# A minibinder against a Moraxellaceae polyhydroxyalkanoic acid system protein

The target is a polyhydroxyalkanoic acid system protein from Moraxellaceae.

Target sequence: MSDLRIEKRHNFDLATARTKAKAWLEEAKQEFDFEATYHEGLDSDTVNITKSGVDGRAFLDSDKVVFEADLNFLVKPFKGMISSGIQEGLDKYFA

Starting binder: HVEEEIEEIEEQLDELEERLDEFQEEYEEFGATRQERRHLAILKRELRKLRRFFARNAGFAVARRMARIKLDIMFRFARFMRRRFRRRLQ

Modelled complex:
């Protein structure tokens, strides 16, 4: 079970959703300086996101975006801040 | 070398405390939500815990590395929350 999981449904096709996810990643990197590996698939994409204390992963298809993360003890106190930031980003990019 | 590293970390602890105090003043002046105040209180609590941890363990290299990692995380959250707060006011 992950420390945090946030899902947002959307009505974009995968190509459009992919563009939005990549734009979001670029904005987020300006704030947090994390590593991300983007894997494009035929019907879905996955993203692996790593920073000291955070192991994140995103799933994206034509219906939804799902973000999950595991947080170490250094970062767990900030889970609420992370959740709030992720929800805001989902609402902004996948409105 | 170690003494310089300890001093650098202590300076960062002091700078973060100053930034959080300034951030608290903004919350009081312009009005923060309950959630925003709760999150800032968590940052302040975590800074106090880190300062106590570092005061006891500064001589250990692993402790200095952990402190730098935690400080970097906290500086970034403080900056993010402050920018988010200022955007909300506009």
């Amino acid at each position: 079970m992950s420390d945090l999981r946030i899902e947002k449904r959307h009505n974009f096709d995968l190509a459009t959703a992919r563009t939005k996810a990549k734009a979001w990643l670029e904005e987020a990197k300006q704030e947090f300086d994390f590593e991300a590996t983007y894997h494009e698939g035929l019907d879905s994409d996955t993203v692996n996101i790593t920073k000291s204390g955070v192991d994140g992963r995103a799933f994206l298809d034509s219906d939804k975006v799902v973000f999950e993360a595991d947080l170490n003890f250094l970062v767990k106190p900030f889970k609420g801040m992370i959740s709030s930031g992720i929800q805001e980003g989902l609402d902004k990019y996948f409105a | 070398h170690v003494e310089e590293e300890i001093e650098e970390i202590e300076e960062q602890l002091d700078e973060l405390e100053e930034r959080l105090d300034e951030f608290q003043e903004e919350y009081e002046e312009f009005g923060a939500t309950r959630q925003e105040r709760r999150h800032l209180a968590i940052l302040k609590r975590e800074l106090r815990k880190l300062r106590r941890f570092f005061a006891r363990n500064a001589g250990f290299a692993v402790a200095r590395r952990m402190a730098r990692i935690k400080l970097d995380i906290m500086f970034r959250f403080a900056r993010f929350m402050r920018r988010r707060f200022r955007r909300r006011l506009q």

All structures and binding effects described here are predicted by computation, not measured.

## Helix 2 and the end of helix 3

The first variant makes two swaps in the starting binder, our initial template: E46->W and R84->M. Binder E46, on helix 2, lies against target P77 and F78, while R84, on helix 3, hydrogen-bonds to target S84 and forms a salt bridge with E88. The pair is predicted to weaken binding greatly. The binder no longer settles into a reliable position. Tryptophan may be too bulky, and methionine cannot replace arginine's polar bonds, but the effects cannot be separated.

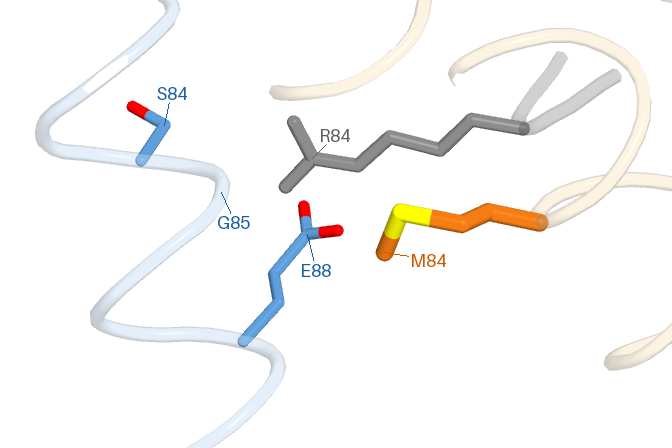
Binder R84->M beside target S84, G85 and E88, with the old side chain gray, the new one orange and target residues blue. Here and below, any dashes link polar atoms that lie close in one sampled model; only those that persist from model to model count as bonds in the text.

Next comes R87->Q, near the end of helix 3, where the arginine only grazes target E88. This is predicted to be neutral, and the template stays, as it does whenever a variant brings no gain. Glutamine finds no lasting partner; binder R83 gains contact with target E31, and binder R84 loses its hydrogen bond to target S84. The arginine probably contributes little in this pose.

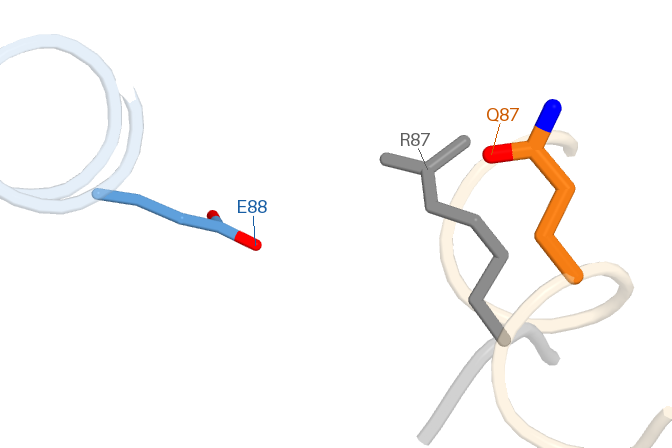
Binder R87->Q near target E88.

E46->M replaces the helix 2 glutamate that rests on target P77 and F78. By the model, this variant is far less likely to bind. Methionine keeps both contacts, but binder I42 and L43 come away from target F78, and binder M81 from target M81. A greasier residue here seems to shift how the helices sit, even though its immediate neighbours on the target are nonpolar.

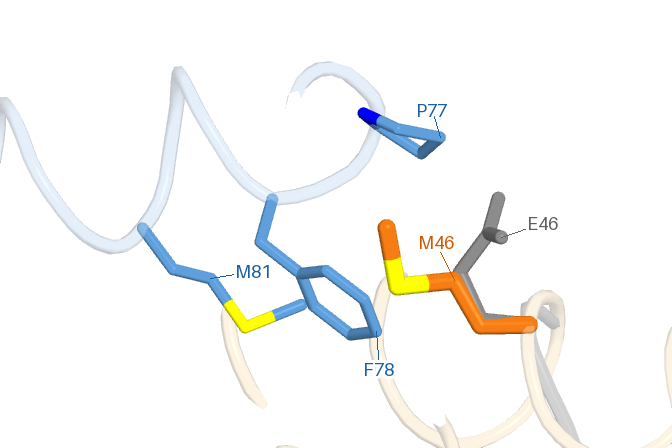
Binder E46->M with target P77, F78 and M81, the old binder laid onto the new pose.

## Helix 1 and the surroundings of target F78

Q24->E puts a negative charge on binder helix 1, where the glutamine has no persistent contact with the target. The swap is predicted to leave binding about the same. Glutamate makes no such contact either, and is presumably too distant for its charge to matter.

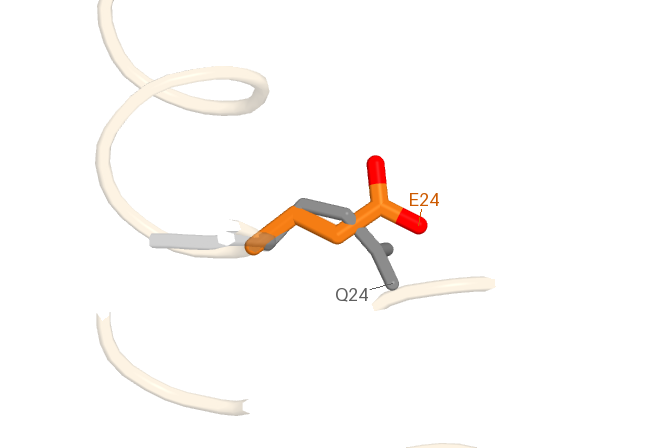
Binder Q24->E, with no target residue near enough to be drawn.

On helix 3, M74->V shortens a side chain that leans on target F78. It is predicted to be tolerated. Valine hardly reaches the ring, binder M81 loses touch with target M81, and binder R84 gives up its hydrogen bond to target S84. Other binder residues surround target F78 and may cover for the missing methionine.

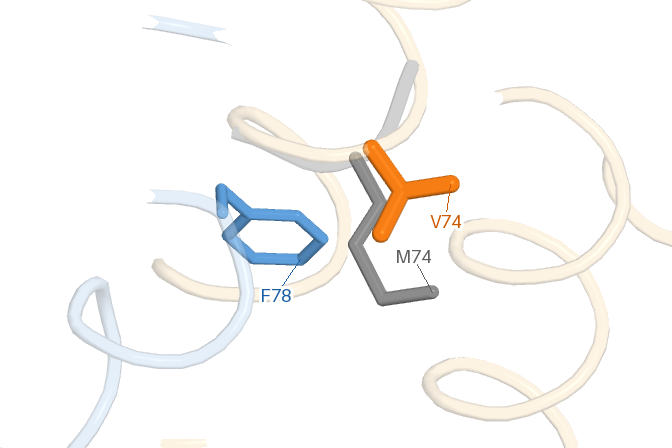
Binder M74->V next to target F78.

I73->S and R83->S come together on the same helix. Binder I73 touches target F78, and binder R83 forms a salt bridge with target E31. The predicted effect is neutral. The serine at 73 just brushes target K51 and V75, and the one at 83 has no regular partner. Neither original contact appears essential; a salt bridge at an interface edge often earns little because water competes for both charges.

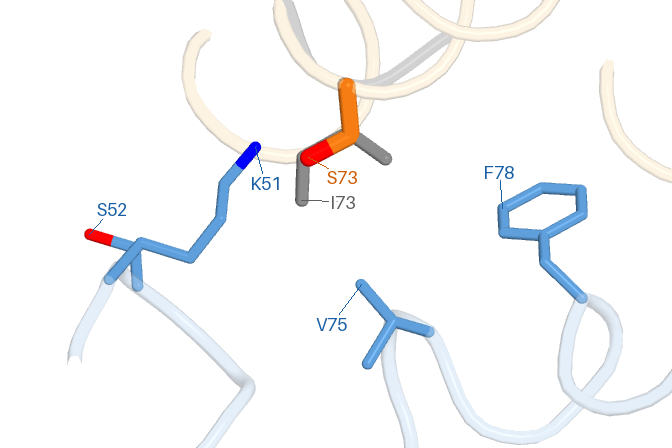
Binder I73->S among target K51, S52, V75 and F78.

I42->L changes the branching of a helix 2 residue nestled against target F78 and M81. The model makes this variant about as likely to bind as the template. Leucine holds the same partners, while binder M66 picks up target L74 and binder R84 drops its hydrogen bond to target S84. Nonpolar bulk apparently matters more here than the position of the branch.

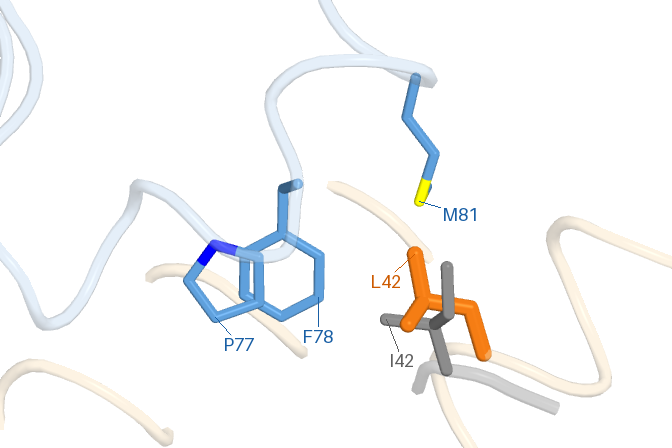
Binder I42->L facing target P77, F78 and M81.

K70->Y alters a helix 3 lysine that runs along target L74 and F78 and hydrogen-bonds to the L74 backbone. This is predicted to impair binding. Tyrosine makes the same contacts, hydrogen bond included, so they do not explain the loss. Lysine's flexibility or charge may suit this target loop better than a rigid ring does.

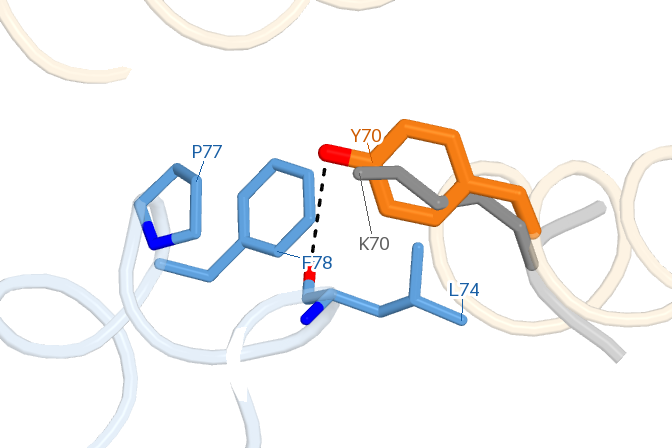
Binder K70->Y against target L74, P77 and F78.

## The target F32 patch and the interface rim

The next variant combines R76->V and F80->D on helix 3. Binder R76 touches target F32 and hydrogen-bonds to the E31 backbone, while sitting near the like charge of target K51. Binder F80 covers target E31, F32 and G85. Together the swaps are predicted to be deleterious. Both new residues retain only target F32, and binder R84 loses its hydrogen bond to target S84. Replacing a broad ring with a carboxylate beside a phenylalanine is a plausible cost, although the lost backbone bond could also contribute.

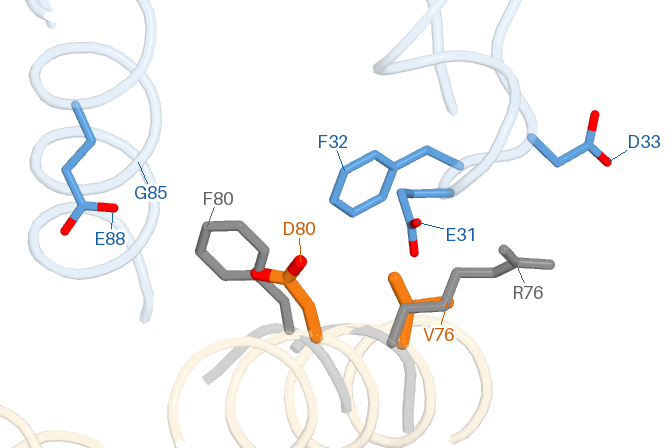
Binder R76->V and F80->D with target E31, F32, D33, G85 and E88.

M74->Y is paired with R76->L, changing the binder methionine beside target F78 and the arginine that engages target F32 and the E31 backbone. The combination is predicted to be severely damaging. No trustworthy bound arrangement emerges, so there are no new contacts to read. Tyrosine might crowd target F78, and leucine offers no side-chain hydrogen bond, but either swap or both could be responsible.

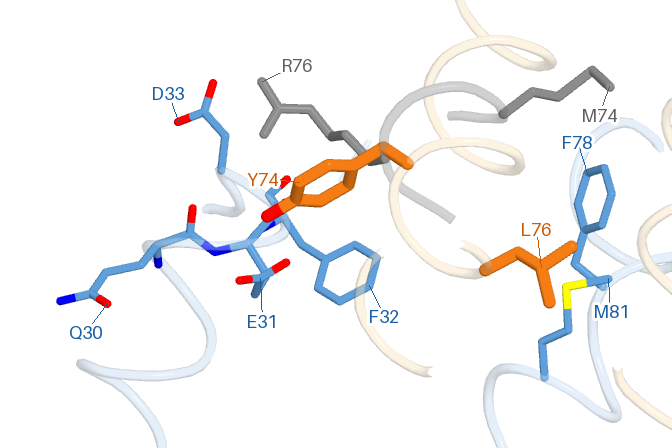
Binder M74->Y and R76->L laid onto the earlier pose, near target E31, F32, D33, F78 and M81.

Back on helix 2, Q35->L replaces a glutamine that only skims target S84. Binding is predicted to be essentially unchanged. Leucine makes the same glancing contact, and probably buries too little surface to profit from being hydrophobic.

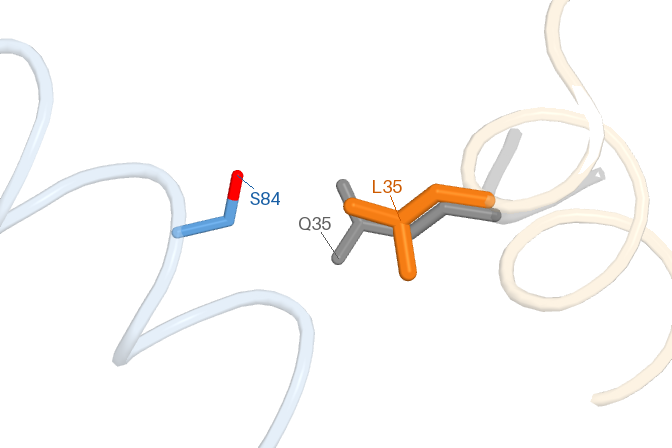
Binder Q35->L near target S84.

M66->V now accompanies K70->Y on helix 3. Binder M66 sits against target F73, and binder K70 contacts target L74 and F78, with a hydrogen bond to the L74 backbone. This variant is predicted to weaken binding. Valine leaves target F73 and scarcely meets L74, while tyrosine stays against L74 and F78 without the hydrogen bond. Since K70->Y alone is also unfavorable in the model, the valine need not be to blame.

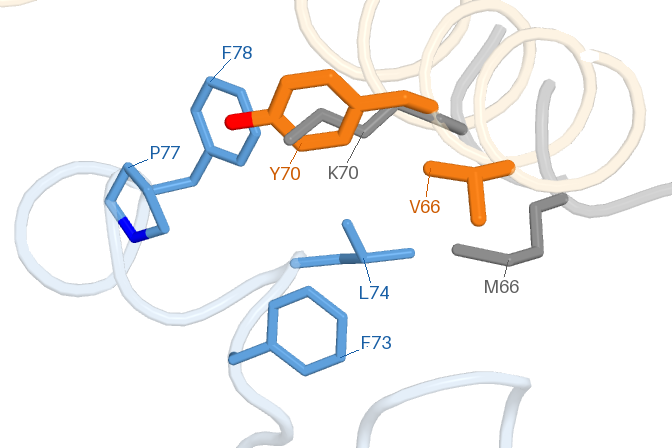
Binder K70->Y and M66->V beside target F73, L74, P77 and F78.

## Helix 3 across target D33, K51 and M81

D72->Y and M81->E both fall on helix 3. Binder D72 forms a salt bridge with target K51, and binder M81 touches the target's own M81. The pair is predicted to improve binding and becomes the new template. Tyrosine hydrogen-bonds to target D33, glutamate makes only faint contact with target M81, and binder R76 is no longer close to target K51. The new bond or the relief of that repulsion may outweigh the lost salt bridge, though neither swap can be credited alone.

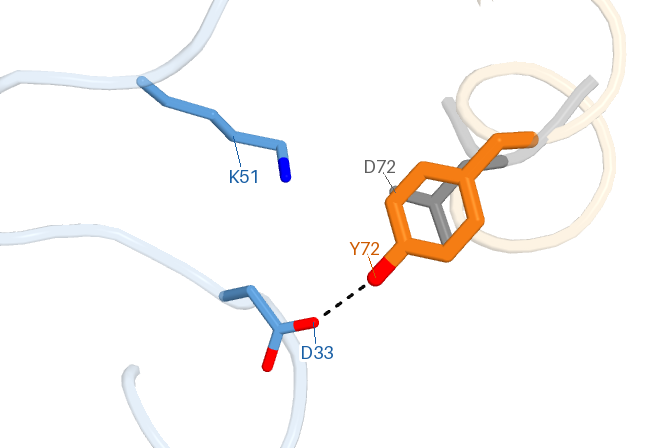
Binder D72->Y with target D33 and K51.

On this template come F77->L and R84->K. Binder F77 sits among target F32, F78, M81 and I82, and binder R84 bonds to target S84 and E88. The swaps are predicted to impair binding severely. The model cannot place the binder with confidence. Leucine fills less space than phenylalanine, and lysine keeps arginine's charge without its reach or its broad hydrogen-bonding group; this variant alone cannot tell us which matters.

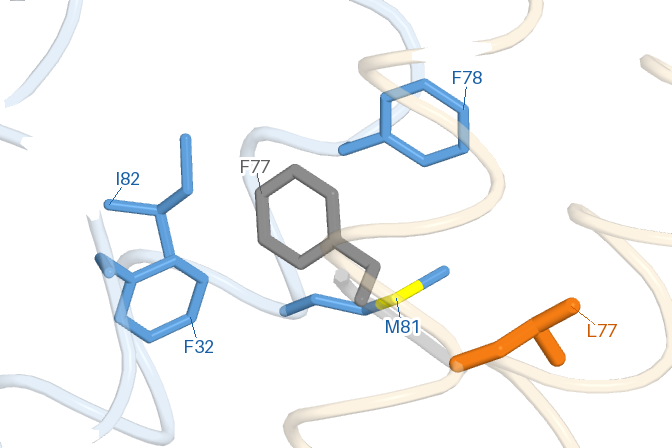
Binder F77->L laid onto the earlier pose, among target F32, F78, M81 and I82.

R76->P is tried with R84->M. In the current template, binder R76 touches target F32 and forms a salt bridge with D33, while binder R84 still holds target S84 and E88. By the model, the result is much less likely to bind. Again there is no dependable pose. Proline tends to disrupt a helix, and both salt bridges become impossible, so there are several plausible causes.

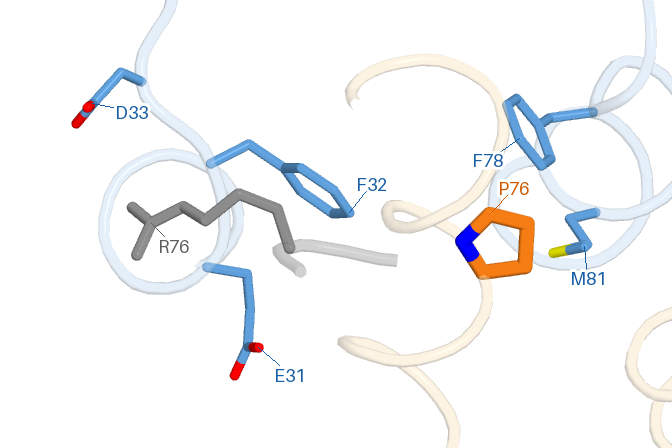
Binder R76->P laid onto the earlier pose, near target E31, F32, D33, F78 and M81.

Y72->S is combined with F77->L. Binder Y72 hydrogen-bonds to target D33, and binder F77 contacts target F32, F78, M81 and I82. This pair is predicted to be beneficial, and both swaps enter the template. Serine has no stable contact, and leucine keeps the old partners except I82. Binder R84 adds a hydrogen bond to the target S84 backbone, and binder R87 gains a salt bridge with target E88. Meanwhile binder K70 loses its bond to the target L74 backbone, and binder I73 leaves target F78.

The smaller side chains may let helix 3 settle with its far end better engaged. Leucine at 77 is evidently acceptable in this setting, which casts suspicion on R84->K in the earlier pairing, although position 72 differs too.

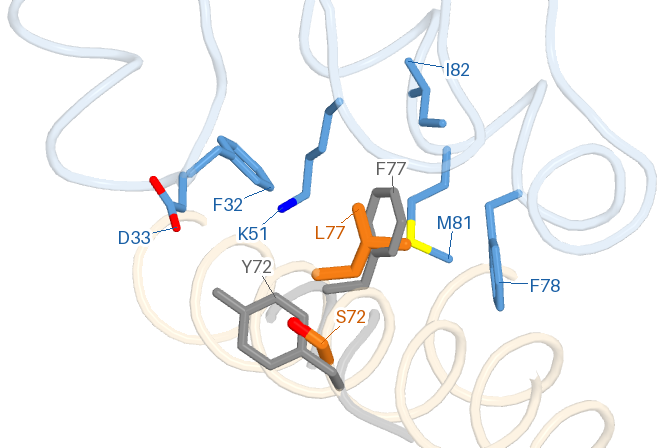
Binder F77->L and Y72->S with target F32, D33, K51, F78, M81 and I82.

R76->Q changes a binder arginine that now lies against target F32 and hydrogen-bonds to the E31 backbone. The swap is predicted to strengthen binding and is kept. Glutamine stays on target F32 and hydrogen-bonds to K51 and to both the backbone and side chain of D33. Binder I69 gains contact with target S52, and binder R83 with target E31. A neutral amide can both donate and accept hydrogen bonds, which probably suits a site with an acid and a base side by side. The valine, leucine and proline side chains tried here can do neither.

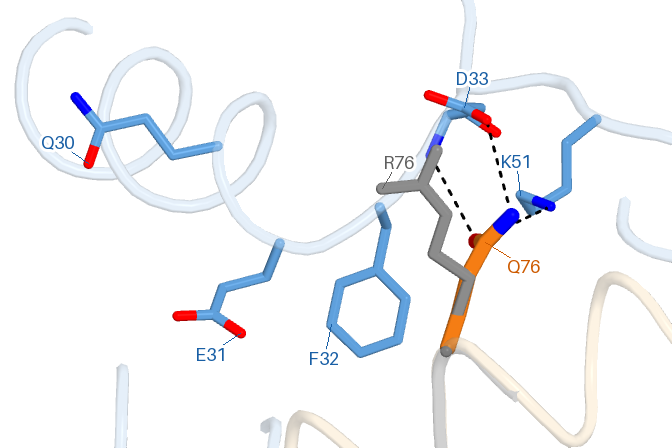
Binder R76->Q among target Q30, E31, F32, D33 and K51.

## The interface as a whole

This last variant is the best design, carrying D72->S, R76->Q, F77->L and M81->E relative to the start. By the model, it is far more likely to bind than the starting binder, and its interface is confidently predicted.

Final binder: HVEEEIEEIEEQLDELEERLDEFQEEYEEFGATRQERRHLAILKRELRKLRRFFARNAGFAVARRMARIKLSIMFQLARFERRRFRRRLQ

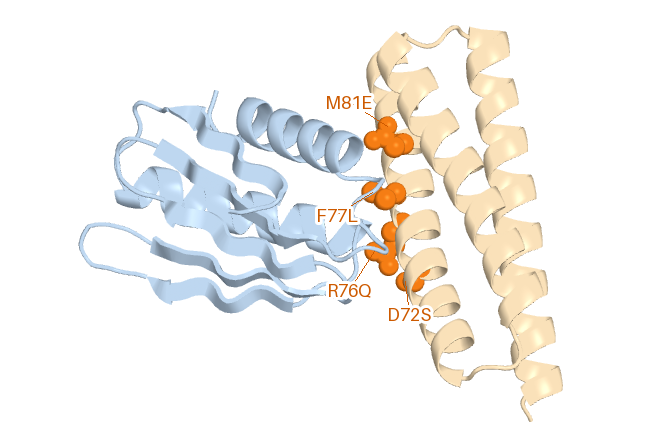
The whole final complex, with the target pale blue, the binder pale orange and the side chains that differ from the start as orange spheres.

The predictions favor a nonpolar centre over target F32, F78 and M81, supplied by binder I42, L43, L77 and F80. Leucine serves as well as isoleucine at 42, and nearby positions 73 and 74 tolerate smaller residues. Around that centre they favor specific polar side chains: glutamine at binder 76 to link target D33 and K51, and arginine at 84 to hold target S84 and E88. Every variant that replaces R84 fares far worse, though each also carries another swap. The starting salt bridges from binder 72 and 83 appear dispensable.

The predictions also favor keeping glutamate at binder 46, against target P77 and F78, and lysine at 70, along target L74 and F78. They argue against methionine at 46 and tyrosine at 70, even though both preserve the local contacts. With less certainty, because the swaps come in pairs, they also argue against large aromatics at binder 46 or 74, nonpolar residues or proline at 76, and aspartate at 80.